Mutating an antibody Fv against protein aveugle

The antibody Fv covered a mostly helical surface of protein aveugle from Thoracicalcarea, along with the adjoining loop residues. On this surface, basic, acidic and neutral polar side chains lay among a few hydrophobic ones. Every structure and binding effect described here was predicted by computation rather than measured.

Target sequence: MTRASAPPRLVYRWSVTDVQKWLRRHLSDYHSLYSEHFLQHDIAGAALVRLSRPQLQNMGIADPKHREDIYREIAKLRLKSDLLEIRNVYTNVKGDAVLV

Starting design: VH: QVQLQQSDAELVKPGASVKISCKASGYNFTSFRMHWAKQKPEQGLEWIGYIKPKSGDTKYNEKFKGKATLTADKSSSTAYMQLNSLTSEDSAVYFCKRGTYGHWGQGTTLTVSS VL: DIQMTQSPASLSVSVGETVTITCRASENIYDDLAWYQQKQGKSPQLLVYAADMLADGVPSRFSGSGSGTQYSLKINSLQSEDFGSYYCQHLYDSPYTFGGGTRLEIK

Predicted complex (target, then binder):
Amino acid sequence: MTRASAPPRLVYRWSVTDVQKWLRRHLSDYHSLYSEHFLQHDIAGAALVRLSRPQLQNMGIADPKHREDIYREIAKLRLKSDLLEIRNVYTNVKGDAVLV
Amino acid sequence: QVQLQQSDAELVKPGASVKISCKASGYNFTSFRMHWAKQKPEQGLEWIGYIKPKSGDTKYNEKFKGKATLTADKSSSTAYMQLNSLTSEDSAVYFCKRGTYGHWGQGTTLTVSS
Amino acid sequence: DIQMTQSPASLSVSVGETVTITCRASENIYDDLAWYQQKQGKSPQLLVYAADMLADGVPSRFSGSGSGTQYSLKINSLQSEDFGSYYCQHLYDSPYTFGGGTRLEIK
Repeated sequence: MTRASAPPRLVYRWSVTDVQKWLRRHLSDYHSLYSEHFLQHDIAGAALVRLSRPQLQNMGIADPKHREDIYREIAKLRLKSDLLEIRNVYTNVKGDAVLV
Repeated sequence: QVQLQQSDAELVKPGASVKISCKASGYNFTSFRMHWAKQKPEQGLEWIGYIKPKSGDTKYNEKFKGKATLTADKSSSTAYMQLNSLTSEDSAVYFCKRGTYGHWGQGTTLTVSS
Repeated sequence: DIQMTQSPASLSVSVGETVTITCRASENIYDDLAWYQQKQGKSPQLLVYAADMLADGVPSRFSGSGSGTQYSLKINSLQSEDFGSYYCQHLYDSPYTFGGGTRLEIK
């Protein structure tokens, strides 16, 4: 469950909490199996979007099909985040705000 | 297995300084913030601050600015908290904690008495 | 600073009862909330993270709920090992303040 009542956050700003909620919502079976792996590595949004398949393995996700499924969802999330970031930069140029 | 081993209990006089250590093992020390908290007897927990061991960047609860100084030694995987100008109000158990929802150290009891 | 108001401050209850502890944040903390259990003389231990997710190894009789500014920890069918102190902490924005605590005692 994402944070309520706030405008959409860029994934790079997601907290560990936001990542856990995303994982449960979009990969519920893998949240059941791997939530602790993400928690113990303190995976926040900036780390999430940079995870590679080898890093998922190093985190203890041993099943290659599970790694591929998780990586694919991360890739979708990265693409969505990149598109939102582009839109925010365009909008925020008028408002003198900068993405951080 | 993640472990945070804190230094032994300290008995010190008012006005002195003390340095409490938190030695990390079982994980990559530089990948996580190290938080510190204070607990006085019969009172709740207070968040003191954190350090990012990789960069040395710190964040403090305003209440503890000037009282606490957080440092980290990457080579020994050890975080430190120095407490200055000690008074009886500083008598407490101090904890380190790894990351946002992470593991806690066992605590270090500090007693400040004349 | 975000204040966490935890209630009750203490409870005297019997084994087998159901207990609910609440925390109210002075502003929205967006589910960035932990619940801890602390036995006397020990460090806090994580029970619930992200408001409603049970930490590994924590019995299913514990559950967290809530959103926004209102959060609860529920203990169903209380066991003798559940007596001790309980704290909430928000992790949304520094300072990461704790609730005042709840001492859970045998009646």

Residues were numbered sequentially along each chain, without an antibody numbering scheme. Each mutant was built from, and compared with, the working design, meaning the best one found up to that point.

After light-chain tyrosine 30 was changed to asparagine and light-chain alanine 55 to lysine, the Fv was predicted to bind more tightly. In CDR-L1, position 30 traded packing against target Arg3 for a hydrogen bond to target Asp18. In CDR-L2, where alanine had made no lasting contact, Lys55 reached target Glu36 and formed a salt bridge. Elsewhere, light-chain Tyr49 lost its hydrogen bond to target Gln20, and light-chain Ala50 and Asp52 lost their polar links to target Lys21. The gains apparently outweighed these losses, although neither mutation could be credited alone. Both entered the working design.

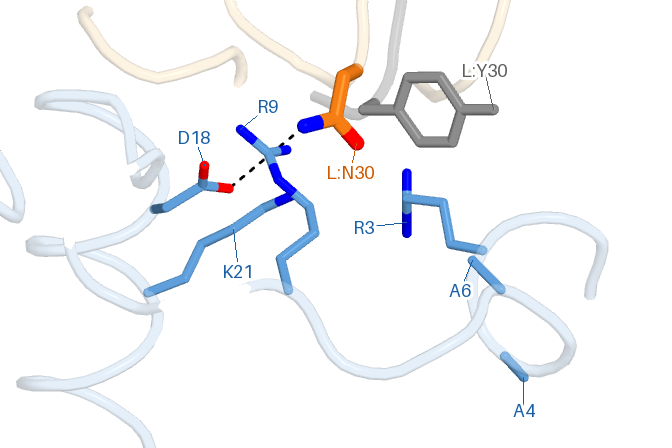
Light-chain tyrosine 30 to asparagine near target Arg3, Asp18 and Lys21, with the old side chain gray, the new one orange and target residues blue. Here and below, any dashes link polar atoms that lie close in one sampled model; a bond that most other predictions lack is treated as absent in the text.

The next mutant took light-chain methionine 53 to tyrosine, and predicted binding deteriorated sharply. This CDR-L2 methionine had rested against target Gln20, Lys21 and Arg24. Tyrosine kept those contacts, reached target His31 and hydrogen-bonded to Arg24. Light-chain Asn30 also gained a backbone hydrogen bond to target Lys21, while light-chain Tyr49 lost a hydrogen bond to target Ser35. The contacts did not readily explain so large a drop, and methionine stayed.

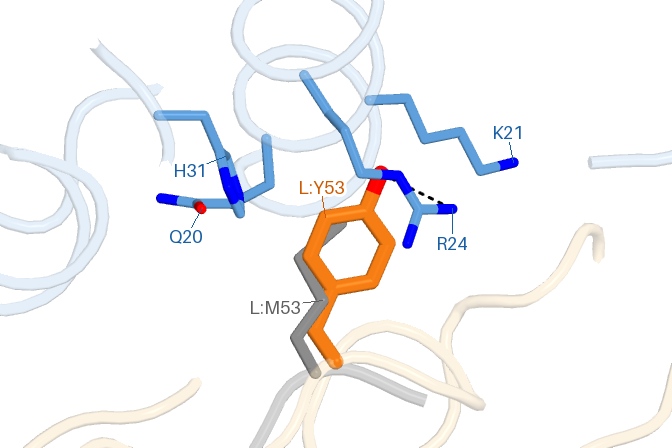
Light-chain methionine 53 to tyrosine beside target Gln20, Lys21, Arg24 and His31.

Once light-chain aspartate 31 was mutated to tyrosine, the modelled interaction weakened. Both side chains at this CDR-L1 position lay against target Lys21, but only aspartate formed a salt bridge with it. The negative charge therefore seemed to supply something that packing could not, and aspartate was retained.

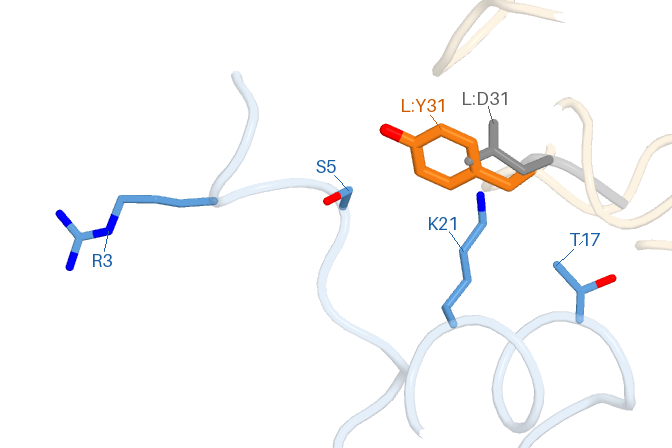
Light-chain aspartate 31 to tyrosine near target Thr17 and Lys21.

With heavy-chain threonine 100 to valine, heavy-chain tyrosine 101 to valine and light-chain aspartate 31 to tyrosine, the predicted grip was far looser. No reliable bound structure emerged, leaving only the old contacts as clues. In CDR-H3, Thr100 had touched target Val16 and hydrogen-bonded to target Asp42, while Tyr101 had covered target Val16 and Leu39 and hydrogen-bonded to target Thr17. Valine has no hydroxyl, which may have compounded the loss of the light-chain Asp31 charge. The mutant was discarded.

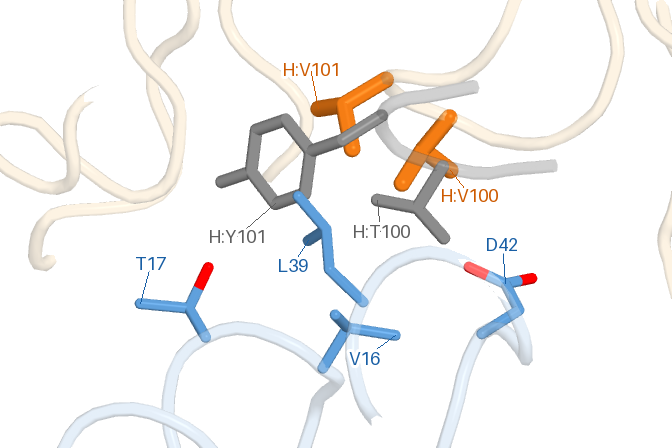
Heavy-chain threonine 100 and tyrosine 101, each to valine, laid onto the working design's pose near target Val16, Thr17, Leu39 and Asp42.

Introducing heavy-chain tyrosine 101 to lysine with light-chain lysine 55 to asparagine greatly decreased the computed affinity. The Fv could not be placed with confidence. Plausibly, a charge was unwelcome beside the hydrophobic target Val16 and Leu39, and neutral asparagine could not replace the salt bridge to target Glu36. Neither mutation was kept.

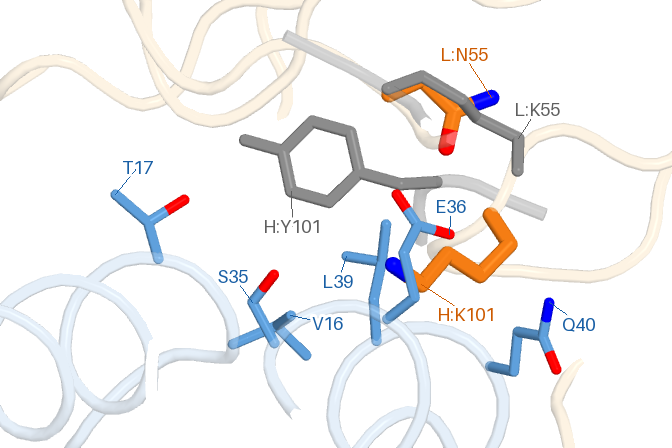
Heavy-chain tyrosine 101 to lysine and light-chain lysine 55 to asparagine, overlaid on the working design's pose near target Val16, Glu36 and Leu39.

Following light-chain methionine 53 to phenylalanine and light-chain lysine 55 to alanine, the target was expected to be bound much less well. The new contacts were uncertain, but alanine could not form the salt bridge to target Glu36, and a rigid ring may have fitted target Gln20, Lys21 and Arg24 less well than flexible methionine. The working design was unchanged.

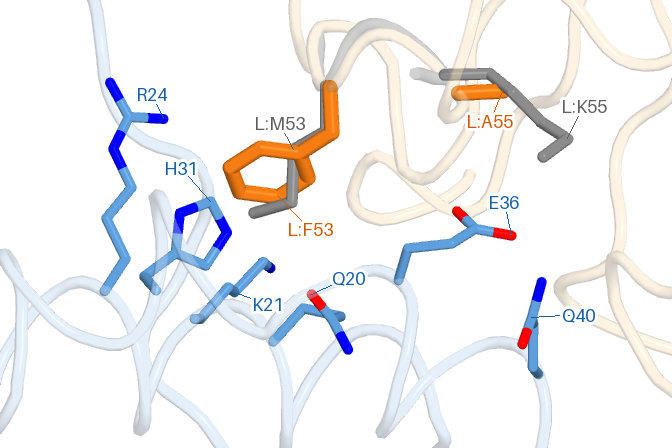
Light-chain methionine 53 to phenylalanine and lysine 55 to alanine near target Gln20, Lys21, Arg24 and Glu36.

After heavy-chain glycine 99 went to asparagine, heavy-chain tyrosine 101 to aspartate and light-chain aspartate 32 to threonine, the Fv was predicted to bind far more loosely. Gly99 in CDR-H3 had only grazed target Asp42, and Asp32 in CDR-L1 had hydrogen-bonded to target Ser15 and Thr17. Replacing the Tyr101 ring with a short acid beside hydrophobic residues was a possible cause, but with combined mutations and no dependable structure, blame could not be assigned. All were dropped.

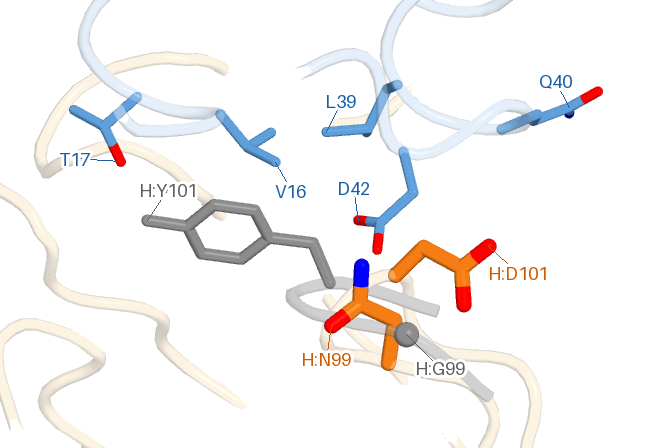
Heavy-chain tyrosine 101 to aspartate and glycine 99 to asparagine, laid onto the working design's pose near target Val16, Leu39 and Asp42.

Another mutant combined heavy-chain tyrosine 101 to methionine, light-chain tyrosine 49 to serine and light-chain methionine 53 to threonine, and computed binding fell steeply. Although a framework residue, Tyr49 had pressed against target Gln20 and Leu39 and hydrogen-bonded to target Ser35. Each replacement was smaller than the original and may have left a gap, though the binding mode was unresolved. None was carried forward.

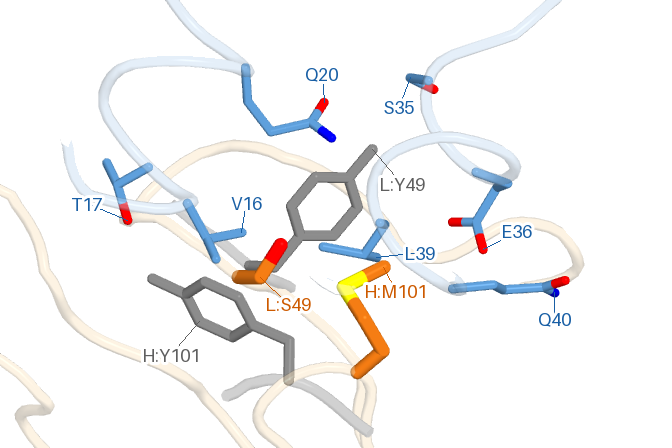
Heavy-chain tyrosine 101 to methionine and light-chain tyrosine 49 to serine, overlaid on the working design's pose near target Val16, Gln20, Ser35 and Leu39.

Once light-chain tyrosine 49 alone was changed to leucine, the predicted interaction weakened greatly. No trustworthy pose was found. Leucine is hydrophobic but lacks both the flat ring that had met target Gln20 and Leu39 and a hydroxyl for target Ser35, suggesting that hydrophobicity alone was insufficient here. Tyrosine remained.

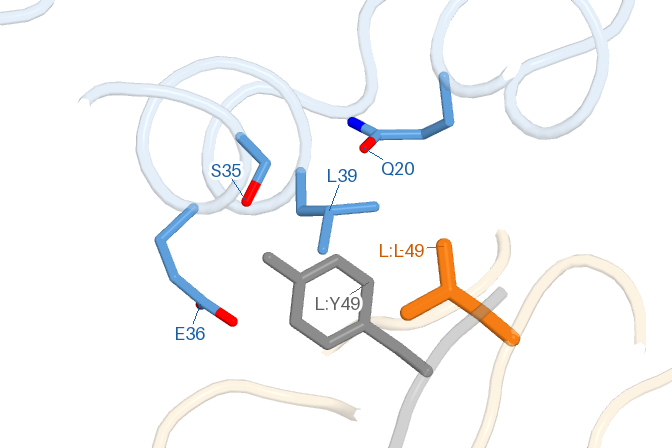
Light-chain tyrosine 49 to leucine beside target Gln20, Ser35, Glu36 and Leu39.

The mutant with light-chain tyrosine 49 to histidine, methionine 53 to histidine and lysine 55 to methionine had a much looser modelled grip. Its placement on the target was uncertain. The small polar histidine rings may have reproduced the packing around target Gln20 poorly, and methionine offered no charge to target Glu36. It was set aside.

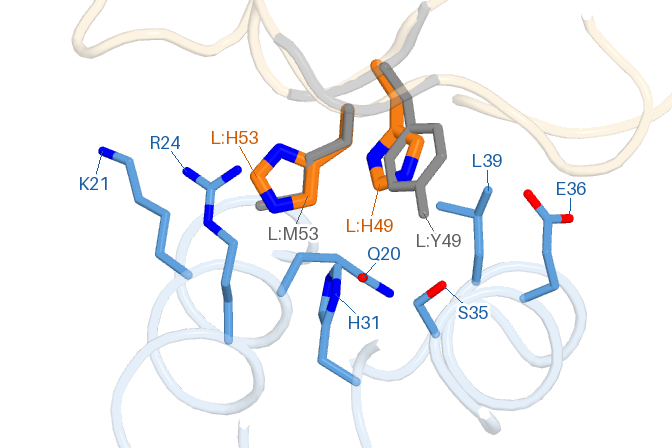
Light-chain tyrosine 49 and methionine 53, each to histidine, laid onto the working design's pose near target Gln20, Arg24, Ser35 and Leu39.

Introducing light-chain aspartate 32 to asparagine, aspartate 56 to asparagine and aspartate 93 to serine increased the predicted affinity. Asn32 preserved the hydrogen bonds to target Ser15 and Thr17 and added packing against Thr17. In CDR-L2, Asn56 kept its packing and backbone hydrogen bond with target Glu36 but no longer placed a negative charge beside it. Position 93 in CDR-L3 made no consistent contact before or after. Relief of repulsion was a reasonable explanation, though no mutant isolated it. All three joined the working design.

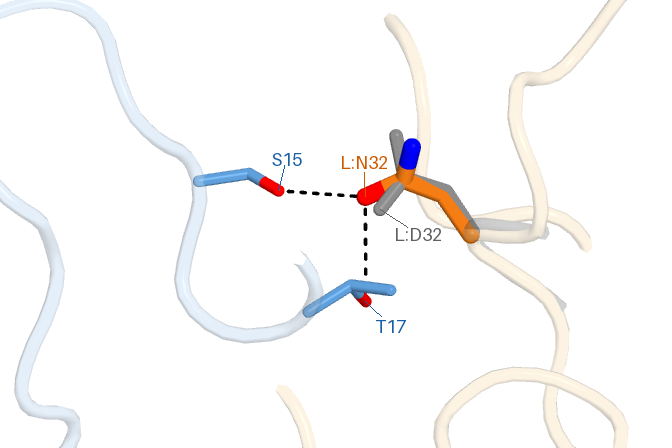
Light-chain aspartate 32 to asparagine beside target Ser15 and Thr17.

Following light-chain asparagine 30 to glycine, aspartate 52 to glycine and methionine 53 to threonine, the target was expected to be bound far less well. By then Asn30 only brushed target Ser5 and Thr17, whereas Asp52 in CDR-L2 formed salt bridges with target Lys21 and Arg24, and Met53 lay against both as well as target Gln20 and His31. Losing charge and bulk at this basic patch probably hurt, but no reliable structure showed it. The mutations were rejected.

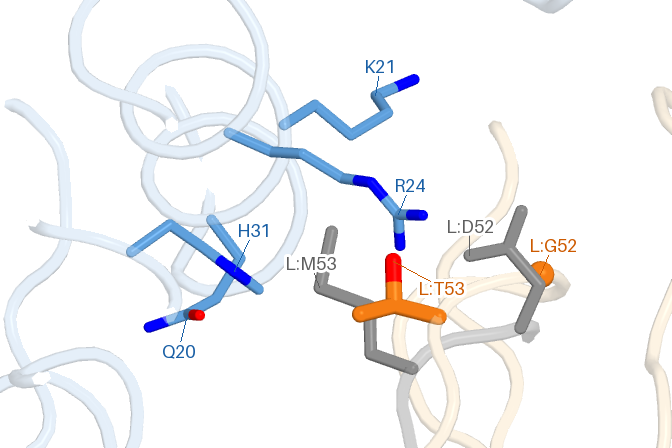
Light-chain methionine 53 to threonine and aspartate 52 to glycine near target Gln20, Lys21, Arg24 and His31.

After heavy-chain phenylalanine 32 was changed to isoleucine, the Fv was predicted to bind far more tightly. This CDR-H1 phenylalanine had contacted target Gln40, His41 and Asp42, while isoleucine contacted only His41 and Asp42. The contacts alone did not explain the gain, though a compact, branched side chain may have fitted more comfortably. Ile32 entered the working design.

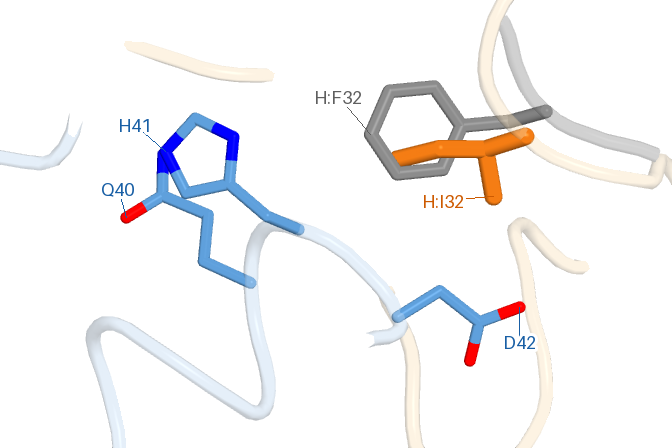
Heavy-chain phenylalanine 32 to isoleucine beside target Gln40, His41 and Asp42.

With heavy-chain arginine 98 to histidine and light-chain leucine 54 to asparagine, predicted binding held about steady. In CDR-H3, histidine kept the hydrogen bond to the backbone of target Gln40 but gave up packing against that residue. Position 54 in CDR-L2 lost a faint contact with target Glu36, and light-chain Asp31 stopped packing against target Lys21. The preserved hydrogen bond may have been sufficient. With no clear gain, neither mutation was adopted.

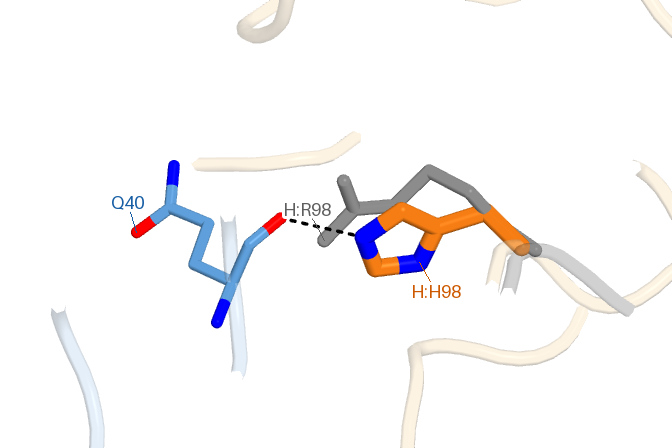
Heavy-chain arginine 98 to histidine beside target Gln40.

Once heavy-chain isoleucine 32 went to serine and light-chain methionine 53 to tyrosine, the computed interaction weakened. Ser32 still touched target Asp42 but lost target His41, and Tyr53 lost target Gln20. Light-chain Asp52 also lost its salt bridge to target Arg24. A new hydrogen bond from light-chain Asn30 to target Ser5 apparently did not compensate, and the working design stood.

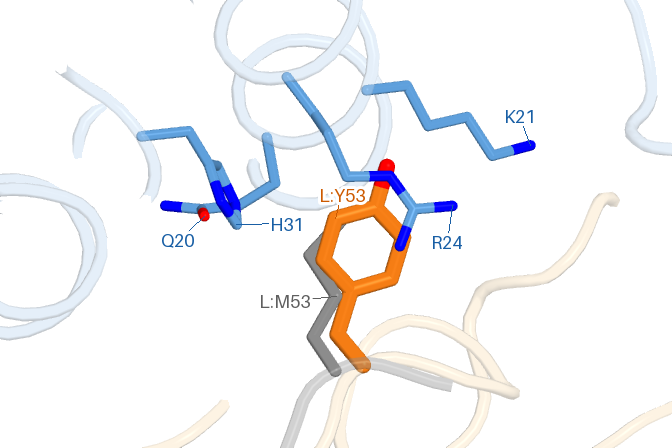
Light-chain methionine 53 to tyrosine near target Gln20, Lys21, Arg24 and His31.

The best design overall carried heavy-chain Ile32 with light-chain Asn30, Asn32, Lys55, Asn56 and Ser93. It was predicted to bind far better than the starting design, with a confidently modelled interface.

Final design: VH: QVQLQQSDAELVKPGASVKISCKASGYNFTSIRMHWAKQKPEQGLEWIGYIKPKSGDTKYNEKFKGKATLTADKSSSTAYMQLNSLTSEDSAVYFCKRGTYGHWGQGTTLTVSS VL: DIQMTQSPASLSVSVGETVTITCRASENINDNLAWYQQKQGKSPQLLVYAADMLKNGVPSRFSGSGSGTQYSLKINSLQSEDFGSYYCQHLYSSPYTFGGGTRLEIK

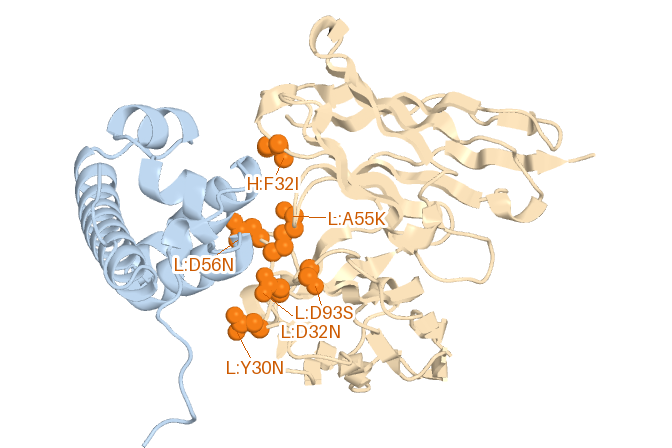
The whole final complex, with the target pale blue, the Fv pale orange and side chains that differ from the start as orange spheres.

For this target, the predictions favored tyrosines at heavy-chain 101 and light-chain 49, covering target Val16, Gln20 and Leu39 while hydrogen-bonding nearby, although only Tyr49 was tested alone. Around them they favored complementary charges, with acids at light-chain 31 and 52 facing target Lys21 and Arg24, and light-chain Lys55 and neutral Asn56 facing target Glu36. Flexible methionine suited light-chain 53, and a compact hydrophobic isoleucine suited heavy-chain 32, against target His41 and Asp42. Polar side chains completed the interface, with heavy-chain Arg98 and Thr100 hydrogen-bonding to target Gln40 and Asp42, and light-chain Asn32 to target Ser15 and Thr17.

The predictions argued most directly against leucine at light-chain 49 and tyrosine at light-chain 31 or 53. On the weaker evidence of combined mutations, they also disfavored replacing heavy-chain Tyr101, putting other rings or threonine at light-chain 53, shrinking heavy-chain 32 to serine, removing the charge at light-chain 52 or 55, and leaving an acid beside target Glu36.